# A minibinder against a Planctomycetota ACT domain-containing protein

The starting design is a helical, 94-residue minibinder that lays its first two helices against an ACT domain-containing protein from Planctomycetota. Every structure and binding outcome here is computed, not measured.

Target sequence: MYVATQFSIFMVNKPGVLAQVLGEFARAKINIMAITMMDSVEHGVMRIVFAEPVKAREVLLKLNMPCNETEVLCVNLDNKSGALAAIAEKLAKNHINIGYAYCTAGAKGGRTTGVLKVADVKKAMKILQQNSRKSSKSQPLVRRPQSPRK

Starting design: SKKKEKEKKRRNRRIIRLLSKIFDLANRAIINFPMGKGSEEIMEKAEELQREAEKLMNAFGEGKIDDKEMIKKLEKLLKEAEKMDKELEKLLRQ

The predicted pose of the binder on its target:
Amino acid sequence: MYVATQFSIFMVNKPGVLAQVLGEFARAKINIMAITMMDSVEHGVMRIVFAEPVKAREVLLKLNMPCNETEVLCVNLDNKSGALAAIAEKLAKNHINIGYAYCTAGAKGGRTTGVLKVADVKKAMKILQQNSRKSSKSQPLVRRPQSPRK
Amino acid sequence: SKKKEKEKKRRNRRIIRLLSKIFDLANRAIINFPMGKGSEEIMEKAEELQREAEKLMNAFGEGKIDDKEMIKKLEKLLKEAEKMDKELEKLLRQ
């Protein structure tokens, strides 16, 4: 899990603007980690997390597209039932407001990325990492039962 | 012509709305999938819908499909997403 930059790109109502934006990402070979699309009253909003936000920012500047940047929390979901809901519940118990969440599937057989817009990204990271650190440090000598998986 | 440009603007907006609905339904399935309950089939379908939407977006951005073909493919994908959402609603009412 990590903090990332989300870009919100305002898809102005022009002929072919979506193809233009997606085309520039493809030509620049930008690696997209998570993406969703919102429908607003007057325009769409594309929300994207990139692997290389500095490179993505340069491309978006050249496109002269209106966009905003904000910090989000990214989590790799191991395709477990209720994994994102469990994260949201833990943050809520610790009084961290969640503005929204979305997911993007990875390659087939890969990991789904969950994206959460939260009020306090640093506090959220600290809370969620506490359980991970407590469980992880003595692994080599103790074998856990593994779930069947492909 | 102004008429053809207006039609392309309309198709661009249509594509954005179709993508928004597909992502919203797929995200809803993944986010509302209850801990320790639900159908792994619905989760897998939601992930497949996202992959197919992203594949179409890549093809569209690369110019491999035009806006009319993109709309046709997204309308088919939205029907699949709506079918999945009905199945999810049945599970959530249990």

Below, target residues are labelled as such, and all others belong to the binder. Helix 1 runs from the target's Pro15 loop, across its strand residues Met37 and Cys103, to its Ser81 loop. Helix 2 lies alongside, reaching from target Ala105 to target Leu18. This is the initial working design.

## Variant 1

Does p.Glu5Asp + p.Arg17Tyr + p.Ile30Pro + p.Glu62Lys gain or lose affinity for the target?

Result: It loses a great deal of predicted affinity and is dropped. Arg17 originally forms a salt bridge with target Asp39, and Ile30 rests on target Cys103, but the variant cannot be placed reliably. Losing the charge pair or distorting the helix at position 30 could be responsible.

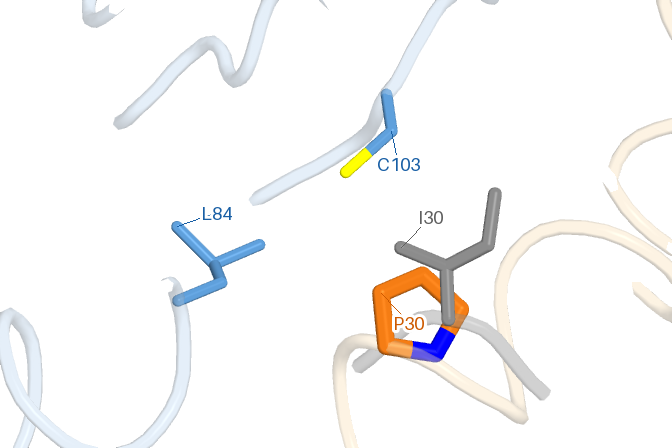
Position 30 with p.Ile30Pro, near target Leu84 and Cys103, with the old side chain gray, the new one orange and target residues blue. Here and below, any dashes link polar atoms that lie close in one sampled model; the text counts only contacts that most of the models share.

## Variant 2

Can I order p.Asn12Tyr + p.Arg17Trp + p.Phe33Gly + p.Glu47Asn without worrying about losing binding?

Result: No, predicted binding drops sharply. Asn12 hydrogen-bonds to the backbone of target Lys14, Val17 and Leu18, whereas Tyr12 sits on target Pro66. The Arg17 salt bridge disappears, and positions 33 and 47 lose steady contact. Tyrosine may be too bulky for the loop that holds asparagine.

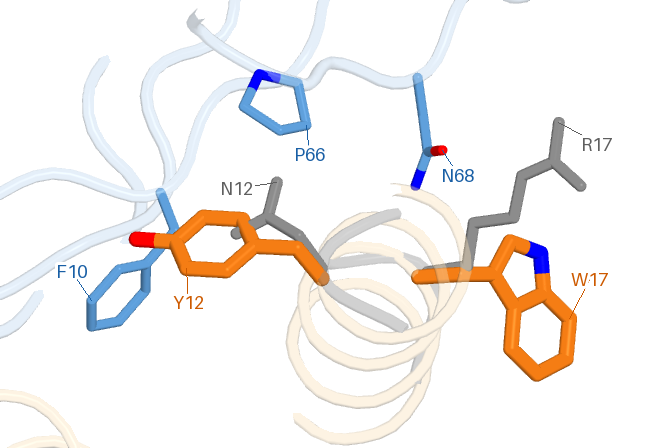
The mutations p.Asn12Tyr + p.Arg17Trp, with target Phe10, Pro66 and Asn68.

## Variant 3

Is p.Asn12Val + p.Ile16Gln + p.Ser20Phe + p.Met43Tyr likely to harm binding?

Result: Yes, it is predicted to be very harmful. No dependable binding arrangement emerges. Valine cannot make Asn12's side-chain hydrogen bonds, glutamine puts a polar group where Ile16 meets target Met11 and Met37, and phenylalanine may crowd the target strand beside Ser20. Any of these could contribute.

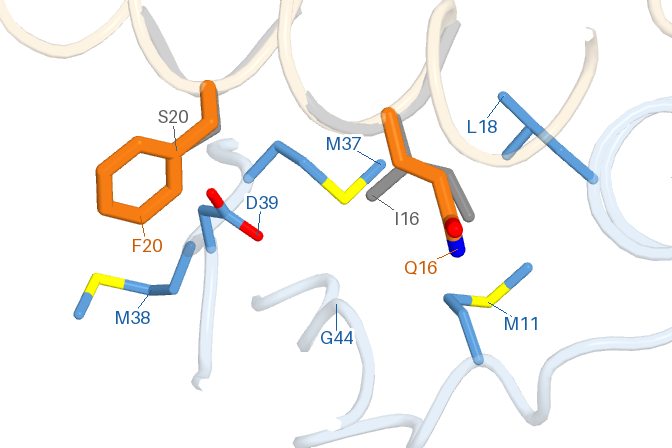
The mutations p.Ser20Phe + p.Ile16Gln, with target Met11, Met37, Met38 and Asp39.

## Variant 4

Give me a call on p.Ile16Tyr + p.Ser20Trp + p.Arg51Asn: keep, cut, or indifferent?

Result: Cut; modelled binding is far worse. The binder sits differently, with Tyr16 and Trp20 leaving target Met37 for the area around target Pro66. Asn51 lacks arginine's contacts with target Ala105 through Lys108. The two large rings probably do not fit the original site.

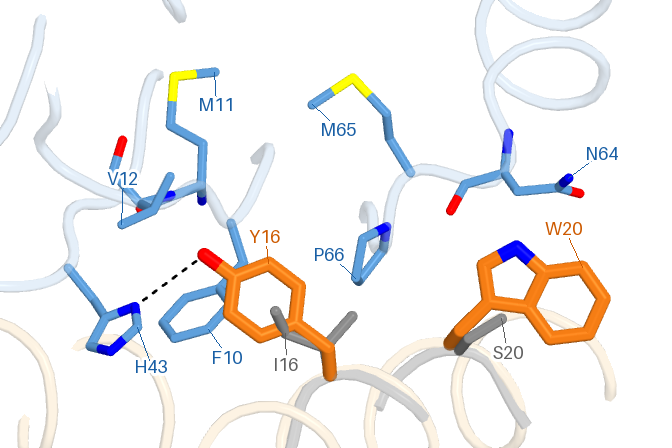
The mutations p.Ile16Tyr + p.Ser20Trp, with target Phe10, His43, Met65 and Pro66.

## Variant 5

Does p.Ile16Leu + p.Ser20Pro + p.Phe33Leu gain or lose affinity?

Result: It gains predicted affinity and becomes the working design. Leu16 stays on target Met11 but leaves target Met37. Pro20 gives up serine's hydrogen bonds yet still nestles against target Met37, Met38 and Asp39, suggesting that compact shape matters more than polarity here. Leu33 trades packing against target Ser81 for a backbone hydrogen bond with target Gly82. No single mutation can be credited.

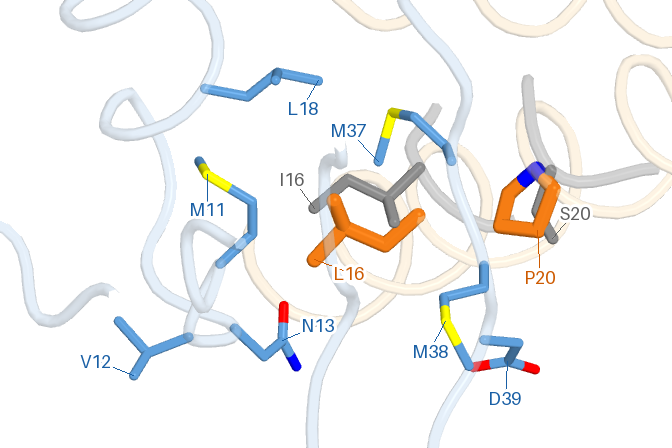
The mutations p.Ser20Pro + p.Ile16Leu, with target Met11, Met37, Met38 and Asp39.

## Variant 6

Can I order p.Leu33Phe + p.Pro34Leu + p.Glu47Ala + p.Phe60Leu without risking binding?

Result: Yes, binding is predicted to improve, and this becomes the working design. Where Pro34 bonds to target Ser81, the Leu34 backbone hydrogen-bonds with that of target Gly82 through Ala85. Removing proline may let the end of helix 1 settle against the start of this target helix.

The restored Phe33 keeps the bond to target Gly82 and covers target Asn79, Lys80 and Ser81. Ala47 gives up a hydrogen bond to target Thr112, while Leu60 retains contact with target Leu18 and Ala19. The gain belongs to the whole set.

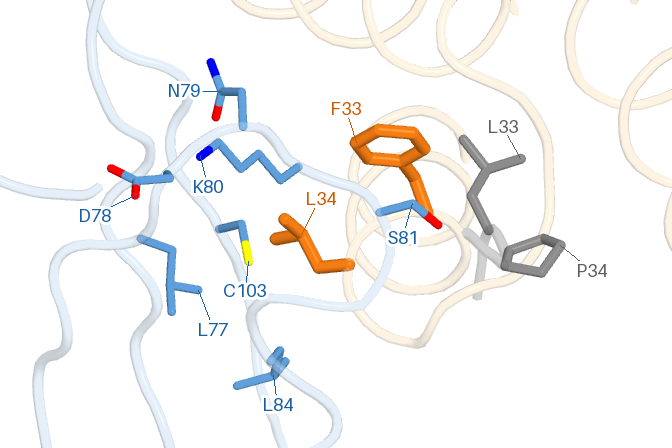
The mutations p.Pro34Leu + p.Leu33Phe, with target Asn79, Lys80, Ser81 and Leu84.

## Variant 7

Is p.Lys9Arg + p.Asn12Ser + p.Met43Arg + p.Leu60Phe likely to be harmful?

Result: No, it is predicted to be neutral, and the working design stands. Like asparagine, Ser12 hydrogen-bonds to target Asn13 and Lys14, so a smaller polar group seems sufficient. Arg9 keeps target Pro15, and positions 43 and 60 keep their partners.

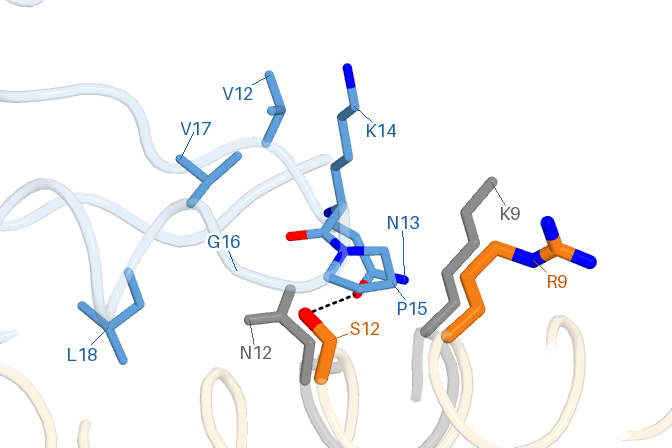
The mutations p.Asn12Ser + p.Lys9Arg, with target Asn13, Lys14 and Pro15.

## Variant 8

What is the call on p.Ile30Met + p.Glu48Asp + p.Met84Val: keep, cut, or indifferent?

Result: Indifferent; computed binding is flat, so nothing carries forward. Met30 reaches target Ala105 as well as Cys103, Asp48 gains a salt bridge with target Lys108, and Val84 lies off the interface. The added contacts bring no evident benefit.

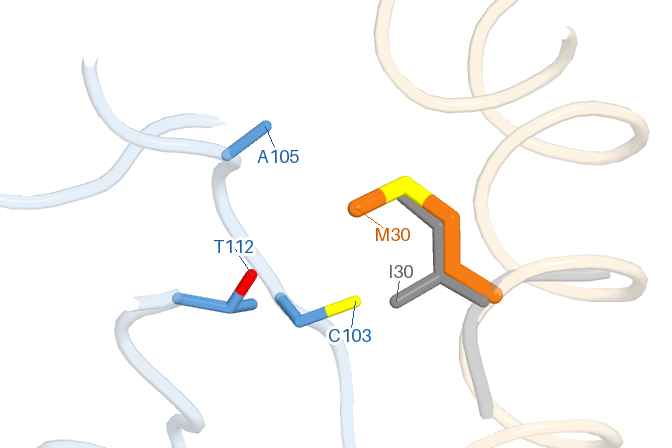
The mutation p.Ile30Met, with target Cys103, Ala105 and Thr112.

## Variant 9

Does p.Lys9Val + p.Met35Tyr + p.Glu54His + p.Gly61Asn gain or lose affinity?

Result: It loses predicted affinity and is set aside. Met35 lies against target Leu84, Ala85 and Ala88, but the stiffer Tyr35 misses target Ala85. Asn61 adds a hydrogen bond to target Gly23, while neighbouring Leu60 loses target Leu18 and Ala19. Poorer nonpolar packing on both target helices may outweigh the new bond.

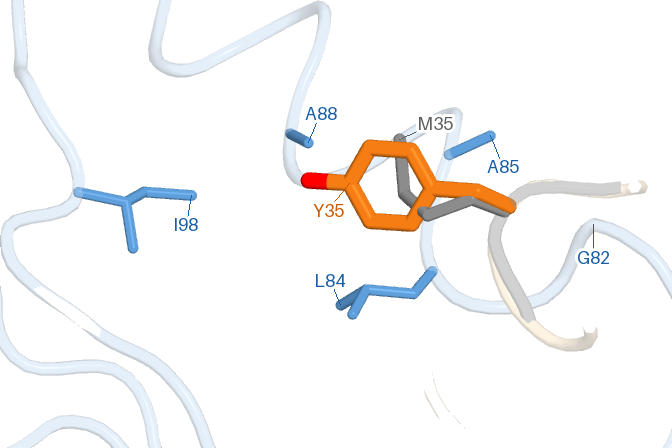
The mutation p.Met35Tyr, with target Leu84, Ala85 and Ala88.

## Variant 10

Can I order p.Lys9Arg + p.Asn12Ser + p.Ile31Met + p.Leu49Val without losing binding?

Result: Yes, binding is expected to hold steady; the working design stays. Ser12 preserves the bond to the target Lys14 backbone. Met31 extends from target Ala101 to target Leu84 and Cys103, suggesting room for a longer nonpolar chain but little need for one.

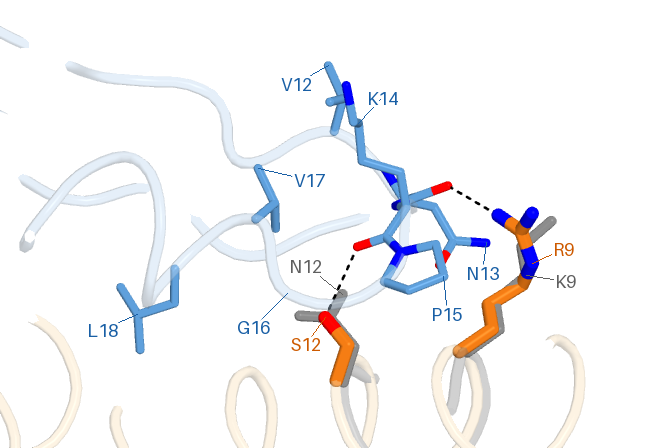
The mutations p.Asn12Ser + p.Lys9Arg, beside target Val12 through Leu18.

## Variant 11

Is p.Lys8Arg + p.Ile30Met + p.Met43Phe likely to hurt binding?

Result: No, it is modelled as neutral and is not adopted. Arg8 still touches target Pro15, Phe43 still touches target Asn79, and Met30 again adds target Ala105. Each swap preserves charge or nonpolar character, which may explain the tolerance.

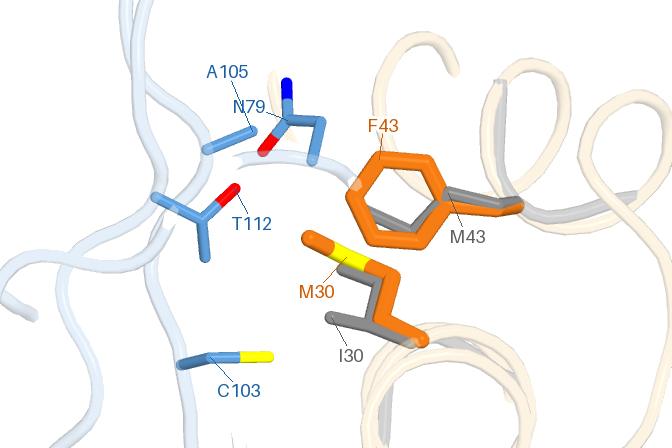
The mutations p.Ile30Met + p.Met43Phe, with target Asn79, Cys103 and Ala105.

## Variant 12

Give me a call on p.Asn12Asp + p.Arg13Trp + p.Glu54Phe: keep, cut, or indifferent?

Result: Indifferent; predicted binding is about level, and the working design remains. Asp12 bonds to the target Gly16 backbone instead of target Asn13 and Lys14. Trp13 exchanges a backbone bond to target Asn13 for packing against target Glu42 and His43, and Phe54 stays on target Ile35. These trades may cancel.

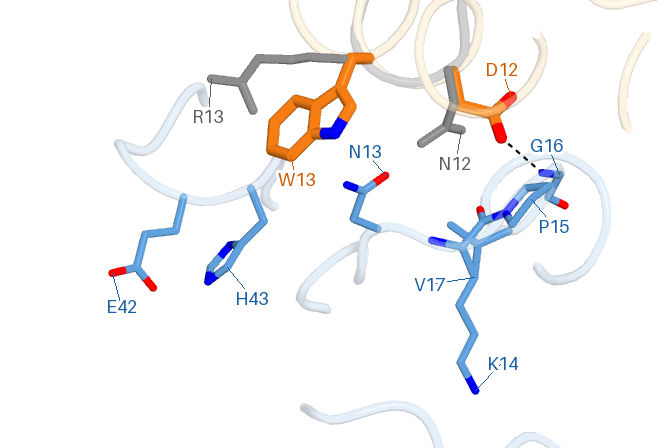
The mutations p.Asn12Asp + p.Arg13Trp, with target Pro15, Gly16, Glu42 and His43.

## Variant 13

Does p.Leu16Ser + p.Gln50Asn + p.Gly61Ser gain or lose affinity?

Result: It loses heavily in predicted affinity and is discarded. The variant finds no trustworthy placement. Serine probably cannot replace Leu16's nonpolar contact with target Met11. Asparagine, one carbon shorter than Gln50, may fall short of the backbone of target Cys103 and Ala105.

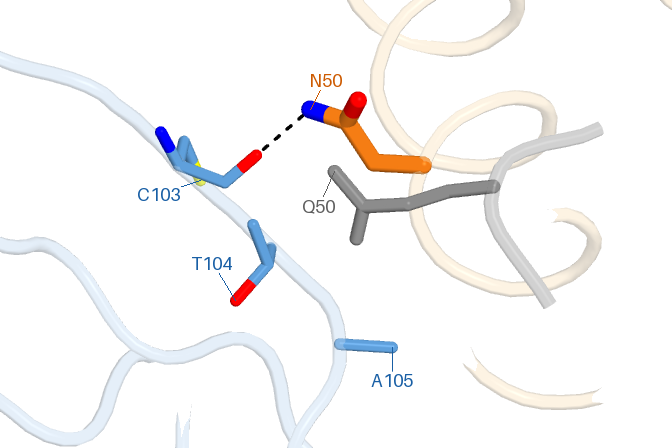
The mutation p.Gln50Asn, with target Cys103, Thr104 and Ala105.

## Variant 14

Can I order p.Asn12Tyr + p.Pro20Asn + p.Gly36Tyr without worrying about binding?

Result: No, predicted binding drops, so the working design stays. Tyr12 lies against target Pro15, Gly16 and Leu18 but lacks asparagine's hydrogen bonds, a plausible cost. Asn20 keeps proline's neighbours, though its polar amide may suit the target methionines less. New backbone bonds from Tyr36 to target Ser81 and Gly82 do not rescue the set.

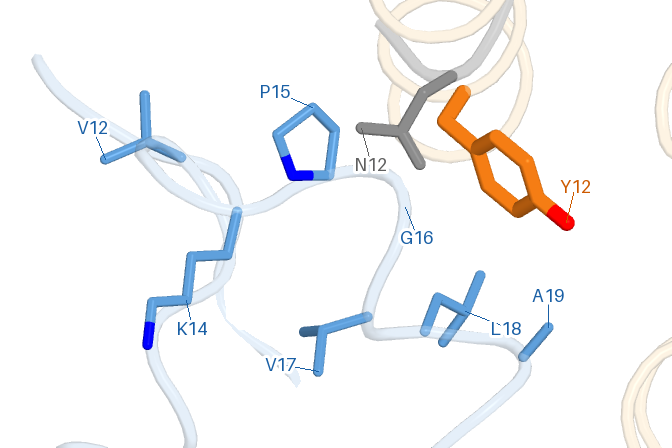
The mutation p.Asn12Tyr, with target Pro15, Gly16 and Leu18.

## Variant 15

Is p.Lys9Gln + p.Arg13Gln + p.Phe33Tyr likely to be harmful?

Result: No, the computed effect is neutral, and nothing is carried forward. Gln9 gains a hydrogen bond to target Asn13 as position 13 loses one, so neither positive charge seems essential. Tyr33 keeps the backbone bond with target Gly82 and adds a bond to target Ser81, but leaves target Asn79.

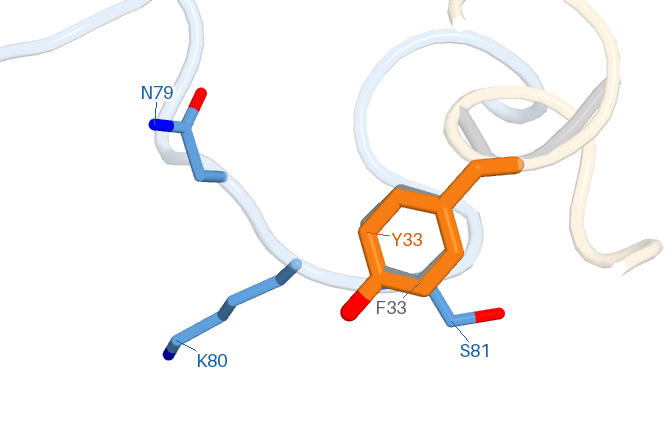
The mutation p.Phe33Tyr, with target Asn79, Lys80 and Ser81.

## Variant 16

What is the call on p.Lys6Arg + p.Asn12Ser + p.Ser39Thr: keep, cut, or indifferent?

Result: Indifferent; modelled binding is flat, leaving the working design unchanged. Positions 6 and 39 make no lasting target contact before or after. Ser12 keeps only the bond to the target Lys14 backbone, which apparently suffices.

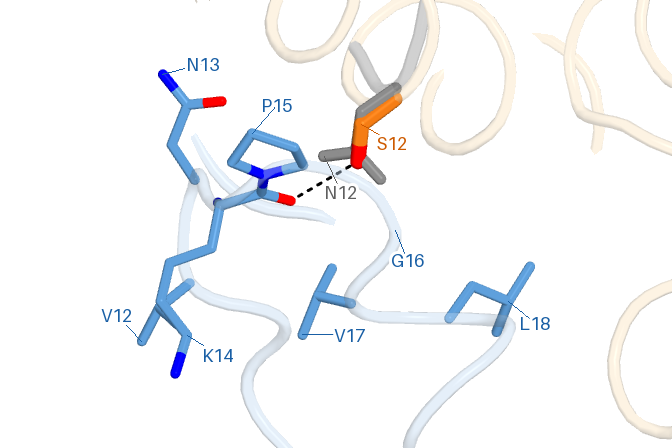
The mutation p.Asn12Ser, with target Asn13, Lys14 and Pro15.

## What this target wants

The best design overall is variant 6: SKKKEKEKKRRNRRILRLLPKIFDLANRAIINFLMGKGSEEIMEKAAELQREAEKLMNALGEGKIDDKEMIKKLEKLLKEAEKMDKELEKLLRQ

It differs from the start by p.Ile16Leu + p.Ser20Pro + p.Pro34Leu + p.Glu47Ala + p.Phe60Leu. Its predicted binding is far better, and its interface is modelled with confidence.

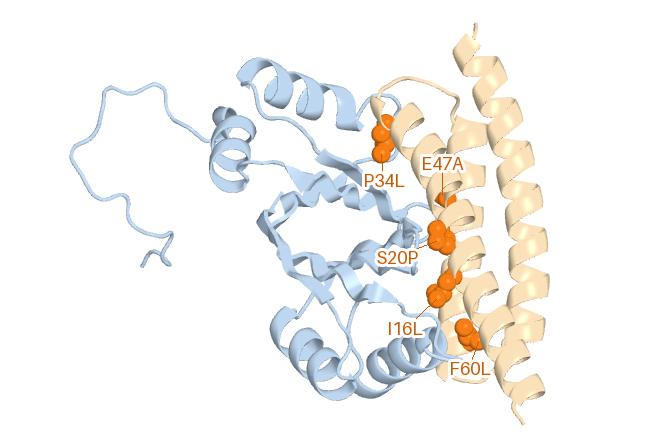
The final complex, with the target pale blue, the binder pale orange and side chains that differ from the start as orange spheres.

Because mutations always come in groups, preferences at single positions are inferences. Along helix 1, the predictions favor a small hydrogen-bonding residue at 12 (asparagine, serine or aspartate), an aliphatic one at 16 against target Met11, and a compact one at 20 against target Met37 through Asp39. At the helix's end, they favor backbone bonding from 33 and 34 to the target's Gly82 region, with an aromatic ring at 33, leucine at 34 and flexible, nonpolar Met35.

On helix 2, the favored design keeps Gln50 bonded to the target backbone and a nonpolar residue at 60 against target Leu18 and Ala19. Leu19, Phe23, Asn27 and Met57 also line the interface but are untested.

The predictions argue against large rings at 12, 16 or 20 and polar residues at 16. Proline at 30, tyrosine at 35 and a shorter side chain at 50 are also suspect, though each appears only once. Extra contacts alone do not reliably improve predicted binding.